A single tyrosine was the only aromatic residue in the binding site on the target, a cyanobacterial 1-(5-phosphoribosyl)-5-((5-phosphoribosylamino)methylideneamino)imidazole-4-carboxamide isomerase. It lay on a largely nonpolar helix beside a strand, where a 76-residue minibinder was modelled. All structures and binding effects here were computed and would need confirming by experiment.

Target: MNIIPAIDILGGRCVRLYQGDYERTEVFNDNPVDVAKRWVEEGATKLHLVDLDGAKAGQPVNQKTIEAIVKAVDVPVQVGGGLRNYSAVASVLALGVQQAILGRTTS

Starting binder: SNYNRPINVYRSKDGKYYAYIDEYDYLVVKRLDGTLVRVIKGPKDATLDLDDNDRLIVYDANGKVVATFSFEELVQ

The predicted pose of the binder on its target:
């Protein structure tokens, strides 16, 4: 049984969106690496990261934070947000991310 | 409308390759630089997963496993 907690990243920090609203966000931890480590200590076998800046911009933004998480944990990491072409996907996979979610269009 | 559904792209354990099922139901394997390695026709509306043993699992539209490939065998 896999536990896949999500970590939403905005401006390099962990946030929570109120009802999906980017203008109503709450920063709940300044250090996403610490959050990731805690989830793994709690038994998570995979982590799901959302690059919220990337989703807004349509291109990767938080790659430094994503790389830091991947280097700090020994479980697979999956990433979404701002990955609109295979070049962007390849850049995230090169950081050591196991799974990238390519999203070309939303409506 | 939901015209282009998300595509899950999986990295090989050694980090040299990635694989996905495209919008035409082809399983595509590439090097990270984008060099095409393998293309295999999948069933209509196929989906893809990666297990803990570096194996790609292809599902049909009903969620039935129709093929399993290791990255190793696809890239030789």
């Amino acid at each position: 049984m896999n536990i896949i907690p999500a970590i939403d990243i905005l401006g390099g920090r962990c946030v929570r969106l109120y009802q999906g609203d980017y203008e109503r966000t709450e920063v709940f931890n300044d250090n996403p690496v610490d959050v990731a480590k805690r989830w793994v200590e709690e038994g998570a076998t995979k982590l799901h990261l959302v690059d919220l800046d990337g989703a807004k911009a349509g291109q990767p933004v938080n790659q430094k934070t994503i790389e830091a998480i991947v280097k700090a944990v020994d479980v697979p990491v999956q990433v979404g947000g701002g990955l609109r072409n295979y070049s962007a996907v390849a850049s995230v996979l090169a950081l050591g991310v196991q799974q990238a979610i390519l999203g070309r269009t939303t409506s | 409308s939901n015209y282009n559904r998300p595509i899950n792209v999986y990295r090989s354990k050694d980090g040299k390759y990635y694989a996905y099922i495209d919008e035409y139901d082809y399983l595509v394997v590439k090097r990270l630089d984008g060099t095409l390695v393998r293309v295999i026709k999948g069933p209509k509306d196929a989906t893809l997963d990666l297990d803990d043993n570096d194996r790609l699992i292809v599902y049909d539209a009903n969620g039935k496993v129709v093929a399993t490939f290791s990255f190793e065998e696809l890239v030789q």

Binder Ile7, Val9 and Arg11, in the first strand, formed backbone hydrogen bonds with target Leu102, Ala100 and Gln98, respectively. Binder Tyr18, Tyr20 and Leu32 met the target helix at Leu93, Tyr86 and Ala94. Each mutant was made from the best binder so far, the incumbent, and compared with it.

## Mutant 1

Asparagine 4 to histidine, arginine 5 to proline, leucine 32 to aspartate and leucine 50 to phenylalanine together came out far behind in the prediction. No reliable complex emerged. Leu32 had rested against target Ala94, a poor partner for a carboxylate, and Leu50 against Gln98; the other two only grazed the target. No single cause was isolated.

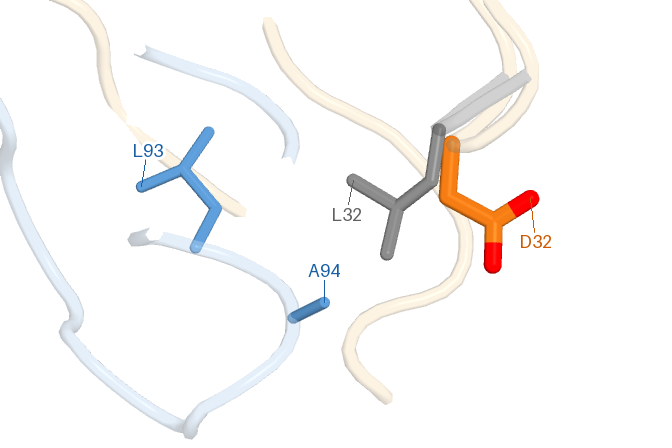
Leucine 32 to aspartate near target Leu93 and Ala94, overlaid on the incumbent's pose, with the old side chain gray, the new orange and target residues blue. Each close-up shows one of several predicted models, with close polar atoms joined by dashes; the description keeps to bonds found in a majority of the models.

## Mutant 2

With serine 1 to aspartate and tyrosine 20 to phenylalanine, predicted binding was essentially unchanged. Phe20 kept the contact with target Tyr86, suggesting that the hydroxyl was dispensable, while Asp1 merely brushed target Arg104. The starting binder remained the incumbent.

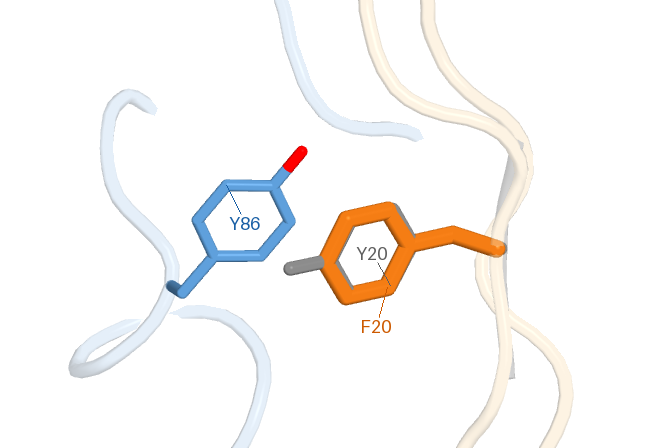
Tyrosine 20 to phenylalanine beside target Tyr86.

## Mutant 3

Isoleucine 7 to leucine, tyrosine 18 to glutamate, glutamate 23 to arginine and leucine 50 to isoleucine were strongly disfavored by the calculation, which left the binder's placement uncertain. Glutamate was a poor match for target Leu93, previously covered by Tyr18. Arg23 may also have been repelled by target Arg104, which Glu23 had skimmed.

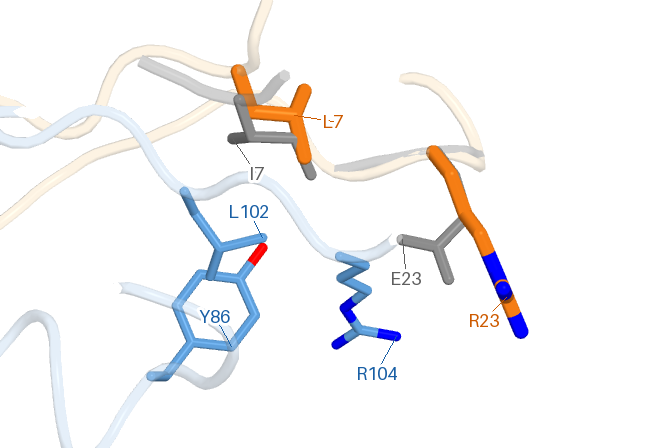
Isoleucine 7 to leucine and glutamate 23 to arginine, overlaid on the incumbent's pose, with target Tyr86, Leu102 and Arg104.

## Mutant 4

Asparagine 8 to serine with arginine 11 to alanine was predicted to improve binding, and this mutant became the incumbent. Ser8 hydrogen-bonded to target Gln99, as asparagine had, and also nestled against it. Ala11 lost the hydrogen bond to the target's Leu93 backbone and the Gly96 contact, but still touched Leu93 and paired with Gln98. A long side chain at 11 thus appeared unnecessary for strand pairing.

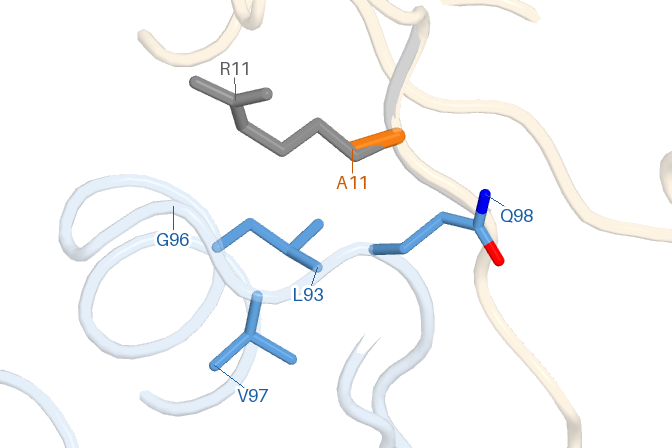
Arginine 11 to alanine with target Leu93, Gly96, Val97 and Gln98.

## Mutant 5

Tyrosine 10 to phenylalanine, alanine 11 to arginine, leucine 32 to methionine and aspartate 54 to tyrosine came out ahead in the prediction and were all carried forward. Arg11 regained its hydrogen bond to the target's Leu93 backbone and its Gly96 contact. Flexible, nonpolar Met32 spread across target Ala90, Leu93 and Ala94, where leucine had reached only Ala94. Tyr54 added a hydrogen bond to target Gln98, while Phe10 lost one to Gln99 but stayed against it. Broader coverage plausibly outweighed that loss.

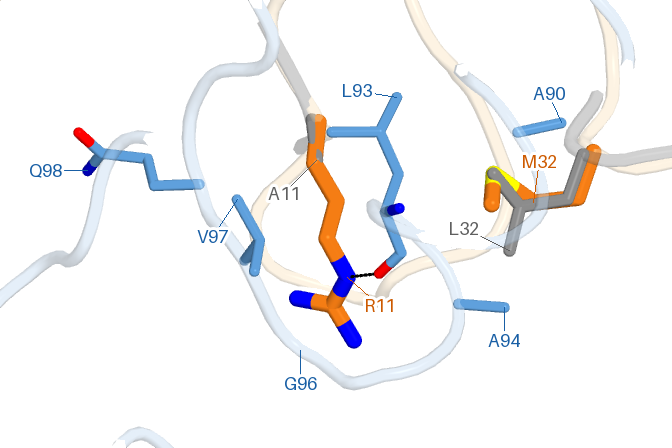
Alanine 11 to arginine and leucine 32 to methionine with target Ala90, Leu93, Ala94 and Gln98.

## Mutant 6

Tyrosine 18 to phenylalanine plus methionine 32 to glutamate was expected to reduce affinity sharply, and no dependable binding mode was found. Both original residues had lain against target Leu93. Placing a charge on the nonpolar helix face seemed the likelier problem, echoing Asp32 in mutant 1, although the lost hydroxyl could not be excluded.

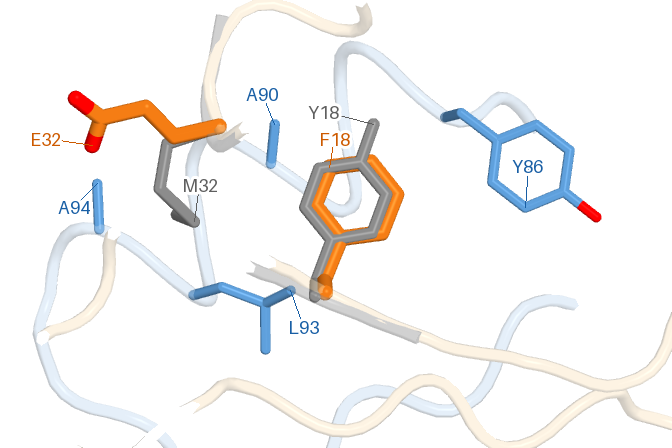
Tyrosine 18 to phenylalanine and methionine 32 to glutamate with target Tyr86, Ala90, Leu93 and Ala94.

## Mutant 7

Isoleucine 57 to valine and phenylalanine 69 to tyrosine were favored by the calculation and joined the incumbent. These positions, in the binder's sixth and seventh strands, made no persistent target contact before or after, so the contacts did not explain the gain.

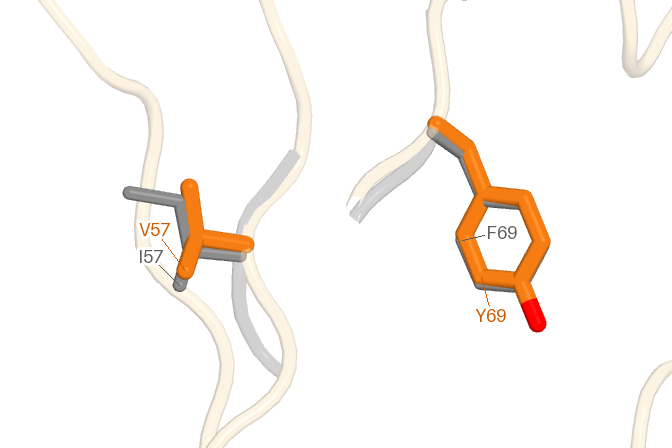
Isoleucine 57 to valine and phenylalanine 69 to tyrosine, with no target residue near enough to draw.

## Mutant 8

After asparagine 4 to histidine, isoleucine 7 to methionine, arginine 11 to valine and aspartate 52 to valine, predicted binding was greatly reduced. The complex could not be modelled reliably. Ile7 had lain against target Leu102 and Asn4 against Thr105. Valine could not supply Arg11's side-chain hydrogen bond, but neither could the tolerated alanine, so that loss alone was an unlikely explanation.

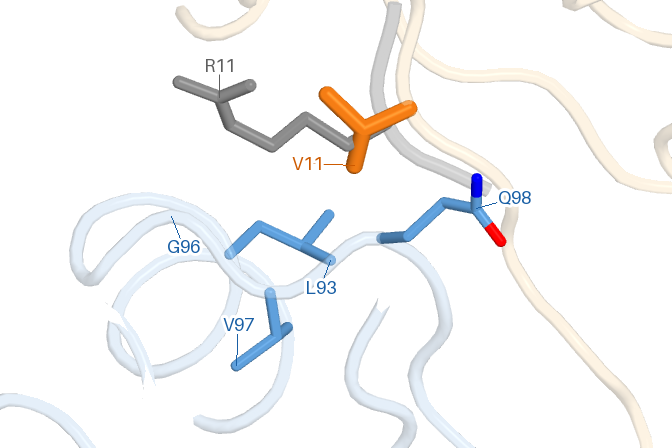
Arginine 11 to valine with target Leu93, Gly96, Val97 and Gln98.

## Mutant 9

Serine 8 to tyrosine and tyrosine 18 to leucine were predicted to impair binding severely. Tyr8 leaned on target Ile101, giving up serine's hydrogen bond and contact with Gln99. Leu18 still touched target Leu93, but binder Met32 lost Ala94. A bulky ring at 8, a smaller residue at 18, or both may have shifted the fit.

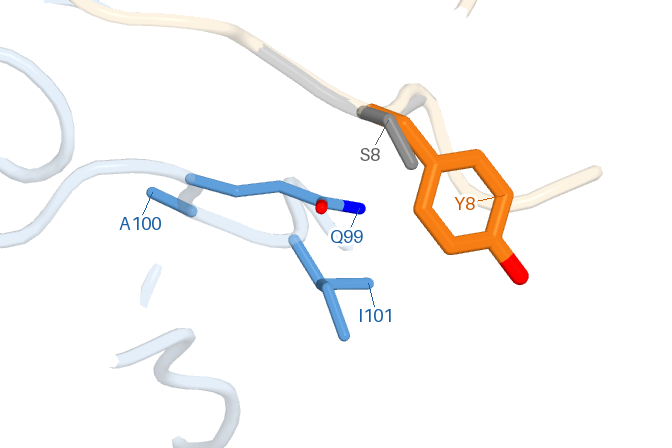
Serine 8 to tyrosine with target Gln99, Ala100 and Ile101.

## Mutant 10

Serine 8 to asparagine, phenylalanine 10 to tryptophan, arginine 11 to glutamine and methionine 32 to isoleucine fell far behind in the prediction, with no trustworthy placement. Asn8 had been compatible with the starting interface. Tryptophan may have crowded target Gln99, and branched isoleucine lacked methionine's reach along the helix, but the effects were inseparable.

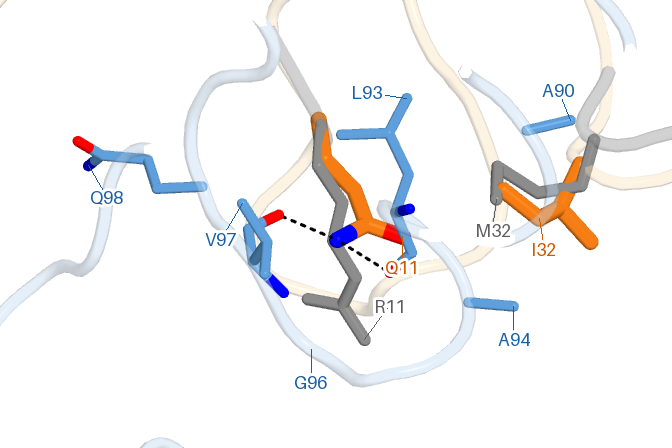
Arginine 11 to glutamine and methionine 32 to isoleucine with target Ala90, Leu93, Ala94 and Gln98.

## Mutant 11

Tyrosine 3 to histidine, arginine 31 to lysine, valine 39 to lysine and asparagine 53 to tyrosine were expected to enhance affinity, and all were kept. None of the new residues touched the target consistently, and position 3 lost its glancing contact with target Arg104. Binder Tyr54, however, now lay against target Gln98, perhaps an indirect effect of changing its neighbor.

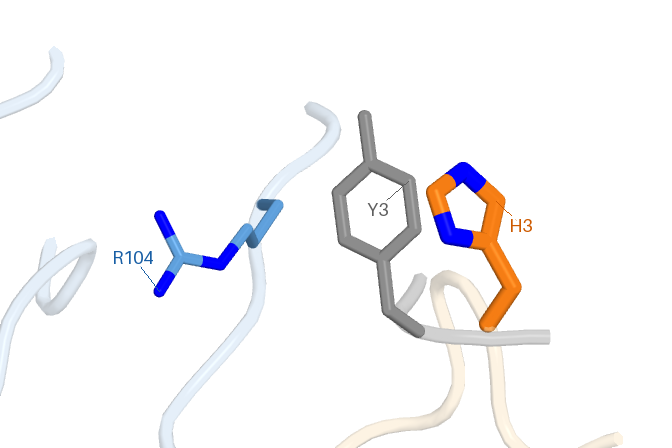
Tyrosine 3 to histidine near target Arg104.

## Mutant 12

The calculation strongly disfavored valine 9 to threonine with tyrosine 20 to phenylalanine. Thr9 kept the backbone bond to target Ala100 and the Val89 contact, but lost Tyr86, which Phe20 still touched. Because Phe20 had been tolerated in mutant 2, suspicion fell on threonine, which put a hydroxyl in place of a methyl group in nonpolar surroundings.

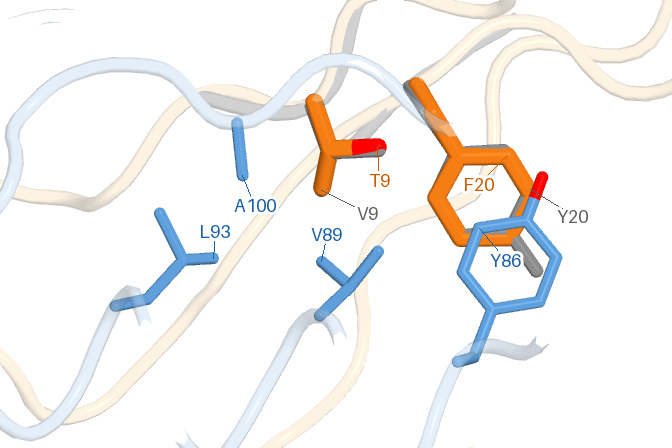
Valine 9 to threonine and tyrosine 20 to phenylalanine with target Tyr86, Val89, Leu93 and Ala100.

## Mutant 13

Arginine 11 to tyrosine, tyrosine 18 to methionine, tyrosine 20 to leucine and tyrosine 54 to threonine greatly reduced predicted binding and left the pose unresolved. The set removed the aromatic rings covering target Leu93, Tyr86 and Gln98, and put a rigid ring where flexible arginine had reached the helix backbone. Any of these could have contributed.

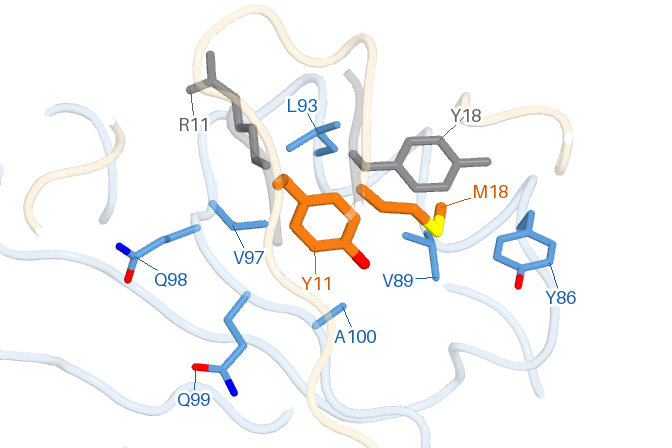
Arginine 11 to tyrosine and tyrosine 18 to methionine with target Tyr86, Val89, Leu93 and Gln98.

## Mutant 14

Isoleucine 7 to threonine and valine 9 to methionine came out far behind in the prediction. Yet both kept their backbone bonds, Thr7 still touched target Leu102, and Met9 still met Tyr86 and Val89. The contacts left the loss unexplained; threonine's polarity or methionine's length may have worsened the fit.

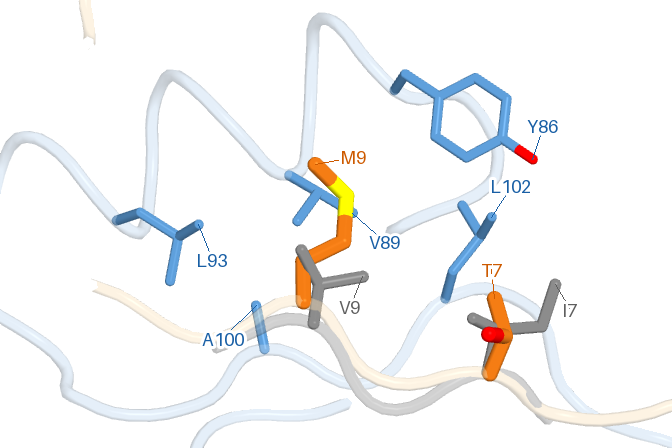
Isoleucine 7 to threonine and valine 9 to methionine with target Tyr86, Val89, Ala100 and Leu102.

## Mutant 15

Valine 9 to alanine combined with arginine 11 to tyrosine was predicted to impair binding heavily, and no credible complex formed in the model. Alanine probably underfilled the space beside target Tyr86 and Val89, while tyrosine may have been too bulky between Leu93 and Gln98.

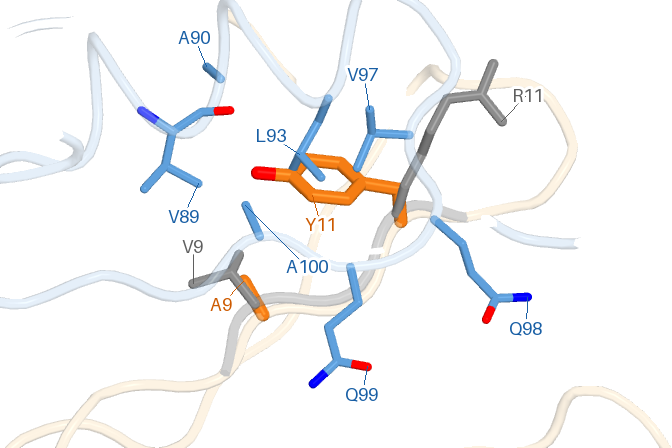
Valine 9 to alanine and arginine 11 to tyrosine, overlaid on the incumbent's pose, with target Val89, Leu93, Gln98 and Ala100.

## Mutant 16

For valine 9 to proline, arginine 11 to glutamine, tyrosine 18 to histidine and tyrosine 54 to tryptophan, predicted binding was much reduced and the pose uncertain. Proline lacks an amide hydrogen and distorts strands, so it plausibly disrupted the pairing that Val9 had made with target Ala100. The other mutations disturbed positions facing target Leu93 and Gln98.

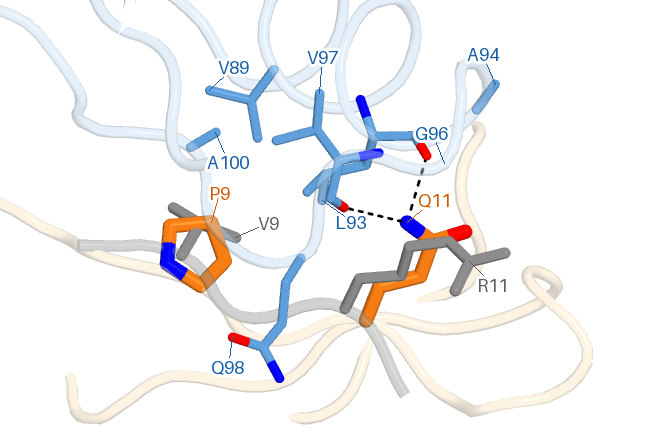
Valine 9 to proline and arginine 11 to glutamine with target Val89, Leu93, Gln98 and Ala100.

## The final design and the target's preferences

Mutant 11 was the best overall, incorporating the gains of mutants 4, 5 and 7. It came out far ahead of the starting binder in the prediction, with a confidently modelled interface.

Final binder: SNHNRPISVFRSKDGKYYAYIDEYDYLVVKKMDGTLVRKIKGPKDATLDLDDYYRLVVYDANGKVVATYSFEELVQ

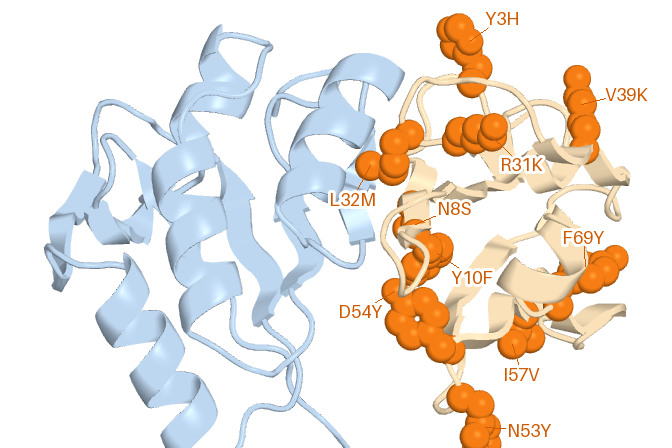
The whole final complex, with the target pale blue, the binder pale orange and side chains differing from the start as orange spheres.

The predictions favored a binder strand paired with target Gln98, Ala100 and Leu102. Along it, they favored branched, nonpolar Ile7 against target Leu102 and Val9 against Tyr86 and Val89, with small, polar Ser8 and aromatic Phe10 at target Gln99. Binder Arg11 reached the target's Leu93 backbone, although alanine was tolerated. The target helix was best covered by aromatic binder residues at 18 and 20 and a flexible, nonpolar methionine at 32, while binder Leu50 and Tyr54 lay against target Gln98.

The calculations disfavored designs with acidic residues at binder positions 18 or 32, tyrosine at 8 or 11, or any tested replacement for Ile7 or Val9. Since mutations always came in groups, these preferences remained inferences about individual positions.